# Mutations in a minibinder against an Actinomadura DUF397 protein

The target was a DUF397 domain-containing protein from Actinomadura.

Target sequence: MGRLRIRSLKVGEDAYRWSAGHVHGPDGADCREVVRIARTGHRGRGLQVTFRPGRGLLVNDGYPMHDGLVWRAADDAPLNLHLPSVVRAVLDAAVERGWDTRSDLDLDGWELLDAVVARLPSAP

Starting binder sequence: MIRTVEFEVDGFEIIVQLYPDGDIVLAMDSPLEDALKPNDNGEVVVDKDAPYKDEIVKKLKENGIKVVVA

Folding the sequences together gives this model.
Amino acid sequence: MGRLRIRSLKVGEDAYRWSAGHVHGPDGADCREVVRIARTGHRGRGLQVTFRPGRGLLVNDGYPMHDGLVWRAADDAPLNLHLPSVVRAVLDAAVERGWDTRSDLDLDGWELLDAVVARLPSAP
Amino acid sequence: MIRTVEFEVDGFEIIVQLYPDGDIVLAMDSPLEDALKPNDNGEVVVDKDAPYKDEIVKKLKENGIKVVVA
Repeated sequence: MGRLRIRSLKVGEDAYRWSAGHVHGPDGADCREVVRIARTGHRGRGLQVTFRPGRGLLVNDGYPMHDGLVWRAADDAPLNLHLPSVVRAVLDAAVERGWDTRSDLDLDGWELLDAVVARLPSAP
Repeated sequence: MIRTVEFEVDGFEIIVQLYPDGDIVLAMDSPLEDALKPNDNGEVVVDKDAPYKDEIVKKLKENGIKVVVA
């Protein structure tokens, strides 16, 4: 399995540890982009949000220059999971769906994507 | 628009994102997790005892970010 760089996210007085990156199975199959978020000090896995590729569902292919990108072909707007604003939006969208920030939860990233985008300031 | 500032200190990455309303979100490599945090006044608070404190403060100021050392 791939190893993801662990970073800290600070939002106000709250602190989280998170990672985002490409993960694949032993033979290079089952590739996916994964975001993991947990409160600093949480002893479990925390939140895991997975973006699996599919028809019209695009993820980073594992090359460093494409790291962290997910998007739907119809949107034509890649979302960079290495940006703290995007990770914050993922966190907040999960909370809106009932995550209490202190438990383990697995979510489908594509089902969350519209809520994530809605939480980002609009581009000019 | 969100303004993004990225830099490294001793190979550890720091990312600062400044929202149009003055809000700040920080990400940093985990060895720096206790070194800095945002406050409610649009400033980055750098721990006075943080590793690499002087360099972190310098690079934040060089990028136009308001800094408090505490």

All structures and outcomes here were predicted computationally, and none has been tested by experiment.

Variant 1. With A27S, predicted affinity was much higher than for the starting design. Ala27, in the binder's third strand, had rested against target Trp18 and Pro84. Serine kept both contacts and added hydrogen bonds to Trp18 and the backbone of target Ser8. Its hydroxyl probably satisfied polar groups at this site while adding little bulk. This variant became the running best.

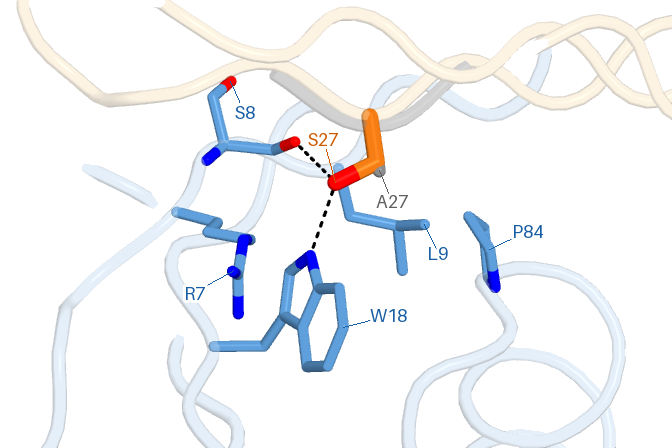
A27S beside target Ser8, Trp18 and Pro84, with the old side chain in gray, the new one in orange and target residues in blue. In every panel, a dashed line is a polar contact in that particular model; a bond that most other predictions lack is treated as absent in the text.

Variant 2. E13T, in the binder's second strand, left predicted affinity essentially unchanged. Glu13 had formed a salt bridge with target Arg7, whereas threonine found no lasting partner, so that bridge seemed to contribute little. The mutation was not kept.

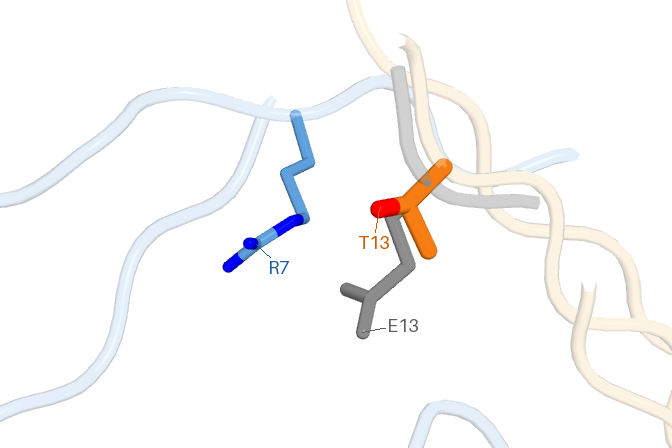
E13T, shown with target Arg7.

Variant 3. M28F gave a much lower predicted affinity and was dropped. Like methionine, phenylalanine in the binder's third strand paired its backbone with that of target Ser8 and lay against target Ser8 and Lys10. The contacts did not explain the loss, though a rigid ring may have fitted less well than a flexible chain.

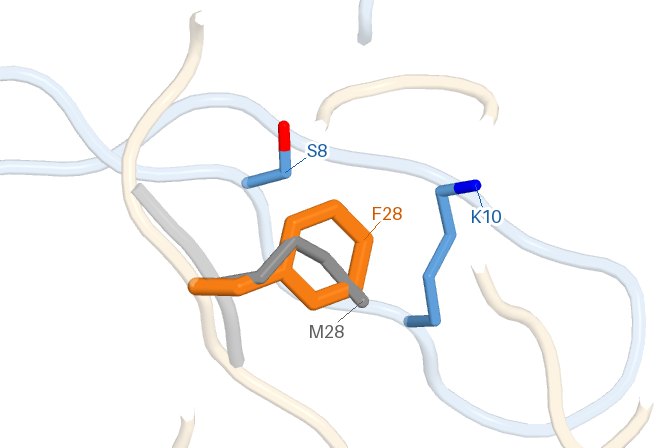
M28F, shown with target Ser8 and Lys10.

Variant 4. E13L and D29T together lowered predicted affinity, and neither was kept. Both acidic binder residues had formed salt bridges with target Arg7. Leu13 now only grazed it, while Thr29, in the third strand, lay against target Arg5 and Arg7. Target Lys10 also traded a hydrogen bond to the backbone of binder Leu36 for a salt bridge with binder Asp34. Since Glu13 alone had been dispensable, the cost plausibly came from losing Asp29 or both charges at once.

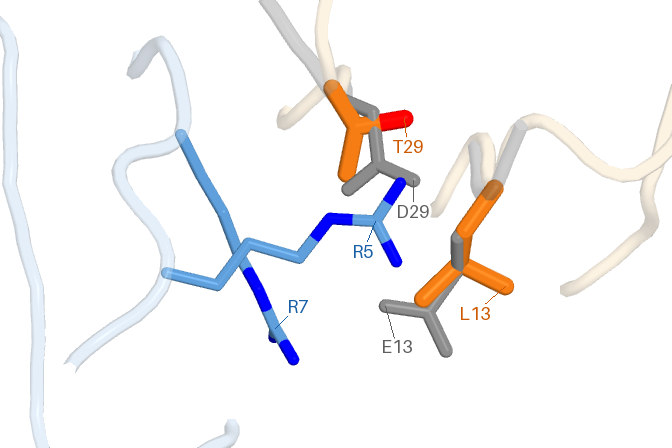
E13L and D29T, shown with target Arg5 and Arg7.

Variant 5. For L26N with L36W, predicted affinity was far lower, and the pair was discarded. Binder Leu26, in the third strand, and Leu36, in the fourth, had both hydrogen-bonded through their backbones to target Lys10, with Leu26 also packing against it. The mutated binder could not be placed reliably on the target, and the effects of the two mutations could not be separated.

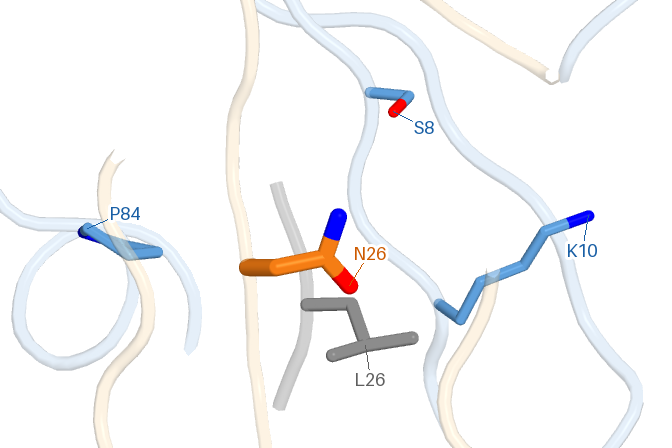
L26N, shown with target Ser8, Lys10 and Pro84.

Variant 6. L36F on its own made predicted affinity much lower, so leucine stayed. The hydrogen bond from the binder's Leu36 backbone to target Lys10 gave way to a marginal contact, and binder Pro38 shifted from target Gly12 to Lys10. Phenylalanine has the same backbone groups as leucine, so its ring probably acted indirectly, by displacing this part of the fourth strand.

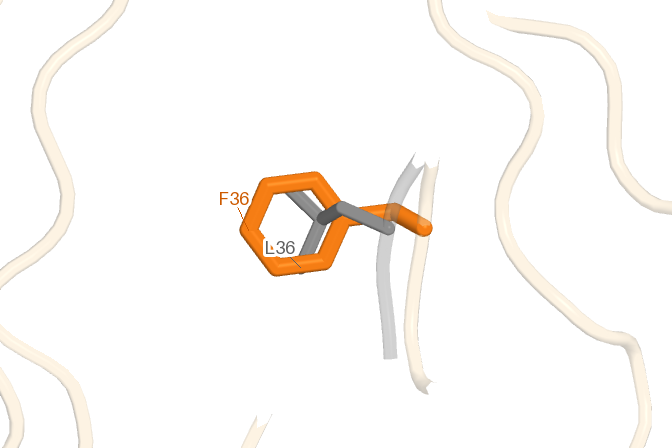
L36F, with no target residue near enough to be drawn.

Variant 7. Predicted affinity was lower with V25E, which was not kept. Val25, in the binder's third strand, had nestled against target Val11, Pro84 and Arg88. Glutamate touched target Leu9 instead of Val11 and formed a salt bridge with Arg88. However, binder Asp23 lost its own bridge to that arginine, and binder Leu26 lost its backbone pairing and packing with target Lys10. The new charge apparently competed for an existing partner and disturbed the neighboring strand contact.

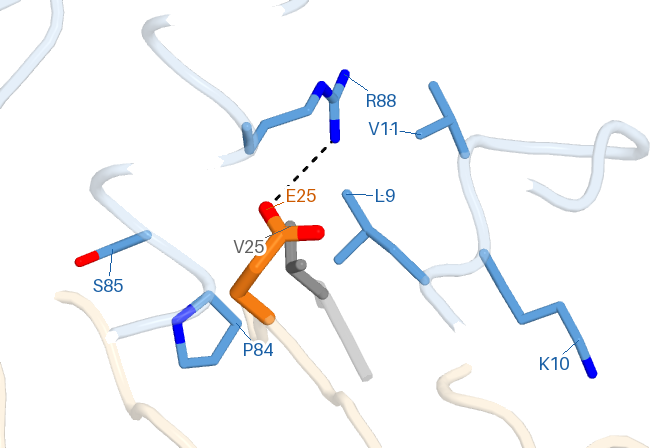
V25E among target Leu9, Lys10, Val11, Pro84 and Arg88.

Variant 8. Y19S, in the binder's second strand, lowered predicted affinity sharply. Tyrosine had reached target Pro121, while serine made no persistent contact with the target. Aromatic rings pack well against proline, and losing that surface probably outweighed a new contact between binder Ser30 and target Ile6. Tyrosine was retained.

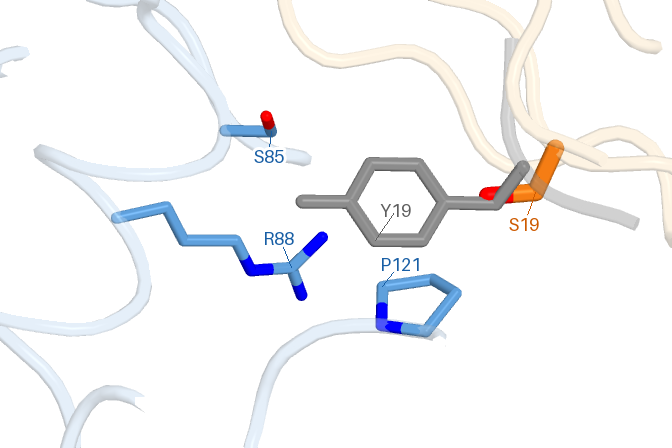
Y19S, shown with target Ser85, Arg88 and Pro121.

Variant 9. Combining Q17E and D23E gave a higher predicted affinity. Glu17, in the binder's second strand, preserved glutamine's packing against target Pro84 and Ser85 and its hydrogen bonds to the Ser85 backbone and side chain. Glu23, in the third strand, preserved the salt bridge with target Arg88. Elsewhere, binder Tyr19 gained a hydrogen bond to Arg88 as binder Val25 lost touch with it, and binder Ser30 gained packing and a hydrogen bond with target Ile6. These adjustments may have produced the gain, but neither mutation could be credited alone. Both joined A27S in the running best.

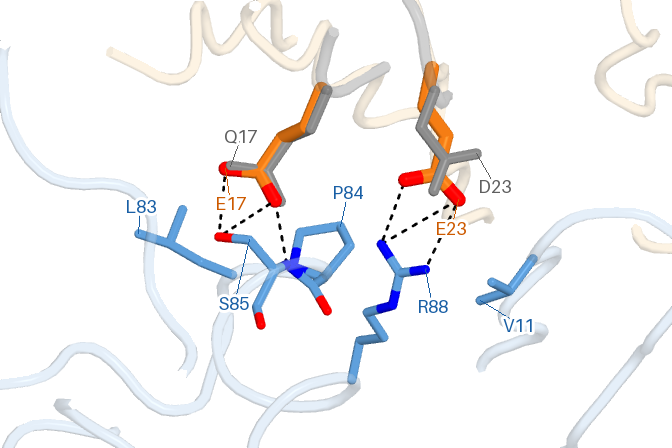
Q17E and D23E, shown with target Pro84, Ser85 and Arg88.

Variant 10. After P38T, predicted affinity was lower than for the new running best, so proline stayed. Pro38, in the binder's fourth strand, had leaned on target Lys10, whereas threonine only brushed target Gly12. The proline ring may have both stiffened the strand and offered a nonpolar surface to the lysine.

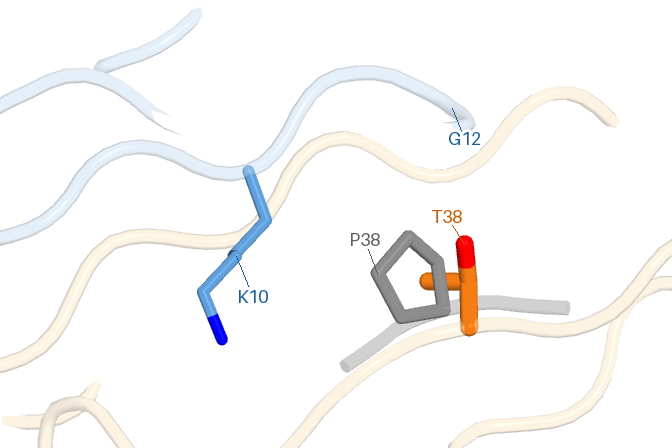
P38T, shown with target Lys10 and Gly12.

Variant 11. M28N with E33D brought a large drop in predicted affinity and was set aside. Binder Asn28 kept the backbone pairing with target Ser8, but replaced methionine's packing against target Ser8 and Lys10 with a hydrogen bond to Lys10. Asp33, in a binder loop, kept glutamate's links to target Lys10 and Arg17 and added a hydrogen bond to Ser8. Binder Ser30 left target Ile6 for Arg17. The added polar contacts seemingly could not make up for the lost packing and the lost backbone pairing at Ile6.

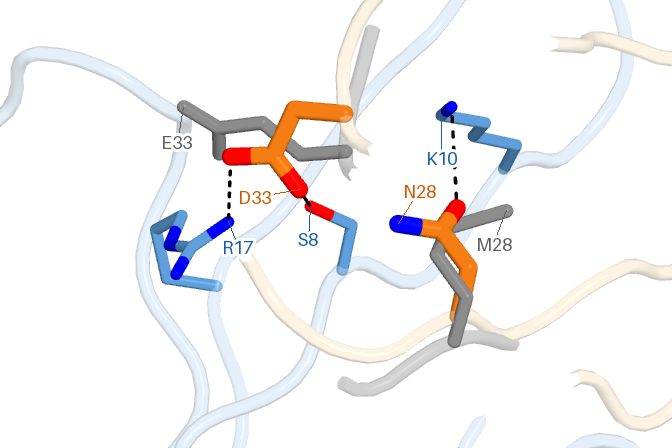
M28N and E33D, shown with target Ser8, Lys10 and Arg17.

Variant 12. The pair E13A and L36F had a far lower predicted affinity and was rejected. Binder Glu13 had bridged to target Arg7 and binder Leu36 had hydrogen-bonded to target Lys10, but no dependable arrangement emerged for the new complex. L36F was the likelier cause, since it had been costly alone and threonine had been tolerated at position 13.

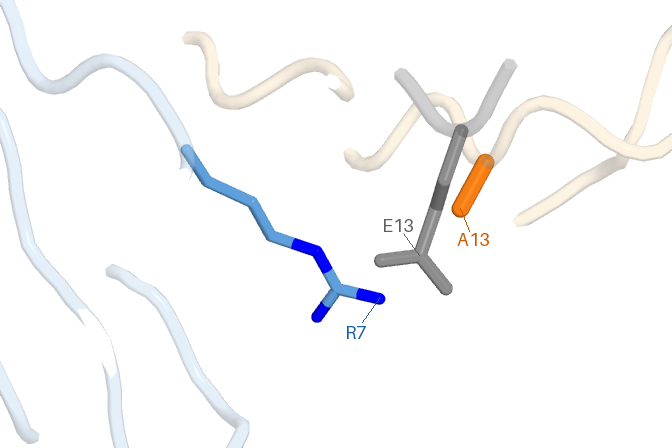
E13A, shown with target Arg7.

Variant 13. Predicted affinity fell steeply with E17Q and E23K, and both glutamates stayed. Binder Gln17 maintained the hydrogen bonds to target Ser85. Binder Lys23 had no stable contact in place of the salt bridge with target Arg88, and binder Tyr19 lost its hydrogen bond to that arginine. Because glutamine had served in earlier designs, putting a positive charge near Arg88 was probably the larger problem.

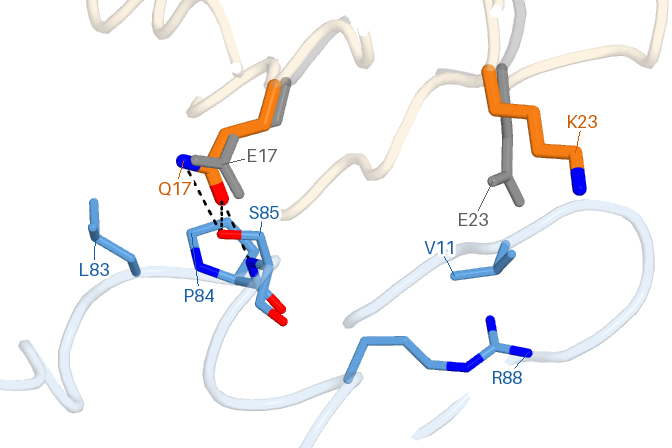
E17Q and E23K, shown with target Leu83, Pro84, Ser85 and Arg88.

Variant 14. E17L and V25Y together yielded a much lower predicted affinity and were not adopted. Binder Glu17 had hydrogen-bonded to target Ser85, and binder Val25 had sat against target Val11 and Pro84. The new complex was too uncertain for its contacts to be read. Leucine cannot make side-chain hydrogen bonds and tyrosine is far larger than valine, so either could have contributed.

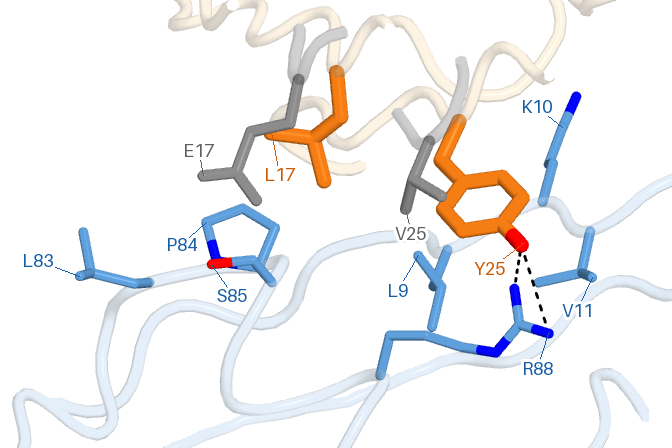
E17L and V25Y among target Val11, Pro84, Ser85 and Arg88.

Variant 15. With V25W and M28H, predicted affinity was far lower, and the running best stood. Binder Val25 and Met28 had packed against target Val11 and Pro84, and Ser8 and Lys10, respectively. No trustworthy binding geometry was found afterward. Two rings may have crowded the strand that paired with the target, although neither was tested alone.

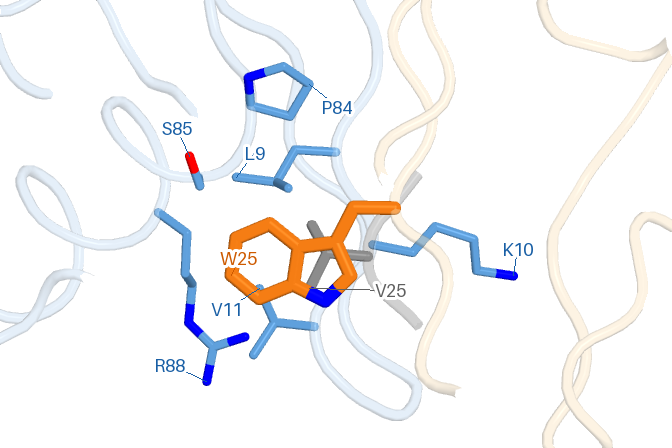
V25W among target Leu9, Val11, Pro84 and Arg88.

Variant 16. E23D with V25Y lowered predicted affinity greatly and was discarded. Binder Glu23 had bridged to target Arg88, close to where binder Val25 met target Val11 and Pro84, but the variant's position on the target was unresolved. Aspartate had made the same bridge in earlier designs, which pointed to the bulk of tyrosine as the more likely cause.

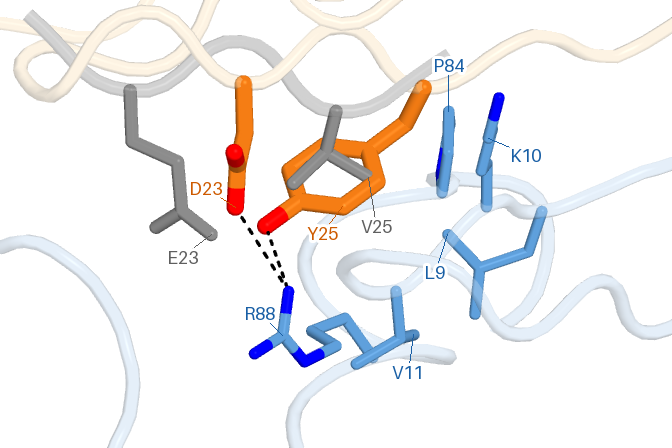
E23D and V25Y, shown with target Val11, Pro84 and Arg88.

Variant 17. L36Y resulted in a much lower predicted affinity and was not kept. The backbone of binder Leu36 had hydrogen-bonded to target Lys10, whereas the tyrosine variant could not be positioned with any certainty. Every variant with an aromatic residue here had fared much worse, suggesting that a ring did not fit this part of the binder.

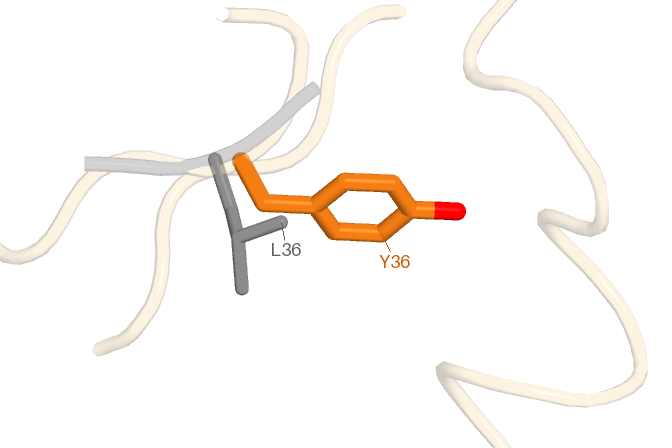
L36Y, with no target residue near enough to be drawn.

Variant 18. G11E, in a binder loop, made no appreciable difference to predicted affinity and was not carried forward. Glycine and glutamate both hydrogen-bonded to target Arg5 through the binder's backbone. The added carboxylate formed no salt bridge, which may explain the lack of effect.

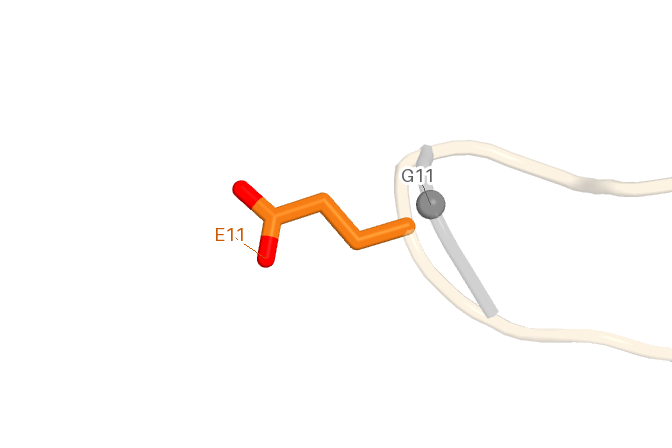
G11E, with no target residue near enough to be drawn.

The best design overall was variant 9, which carried A27S, Q17E and D23E and had a much higher predicted affinity than the start, with a confidently modelled interface.

Final binder sequence: MIRTVEFEVDGFEIIVELYPDGEIVLSMDSPLEDALKPNDNGEVVVDKDAPYKDEIVKKLKENGIKVVVA

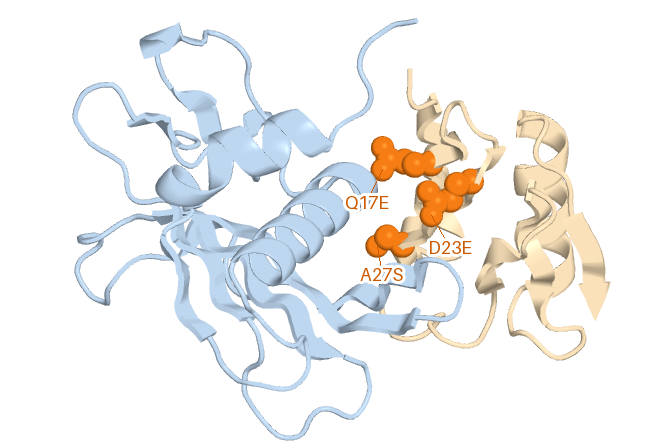
The final complex, with the target in pale blue, the binder in pale orange and the side chains changed by Q17E, D23E and A27S as orange spheres.

The predictions favored a binder whose third strand and following loop paired with the target's backbone, with binder Leu26, Met28 and Ser30 meeting target Lys10, Ser8 and Ile6. The clearest gain came from a small hydroxyl side chain at binder position 27, within reach of target Trp18 and the Ser8 backbone. Around it, the preferred binder side chains were nonpolar: a compact valine at 25 against target Val11 and Pro84, a flexible methionine at 28, and leucine at 36 and proline at 38 in the stretch contacting target Lys10.

Toward the target's helix, the predictions favored a hydrogen-bonding side chain at binder position 17 for target Ser85, an acid at 23 for target Arg88, and tyrosine at 19 against target Pro121. Glutamate at both 17 and 23 was the best combination tried. Acids at binder positions 29 and 33 complemented target Arg5, Arg7 and Arg17, though neither was tested alone, while positions 11 and 13 each tolerated a substitution. The changes to avoid were aromatic rings at binder positions 25, 28 and 36, an acid at 25, a small residue at 19 and probably a positive charge at 23, with the caveat that the rings at 25 and the lysine at 23 appeared only alongside other mutations.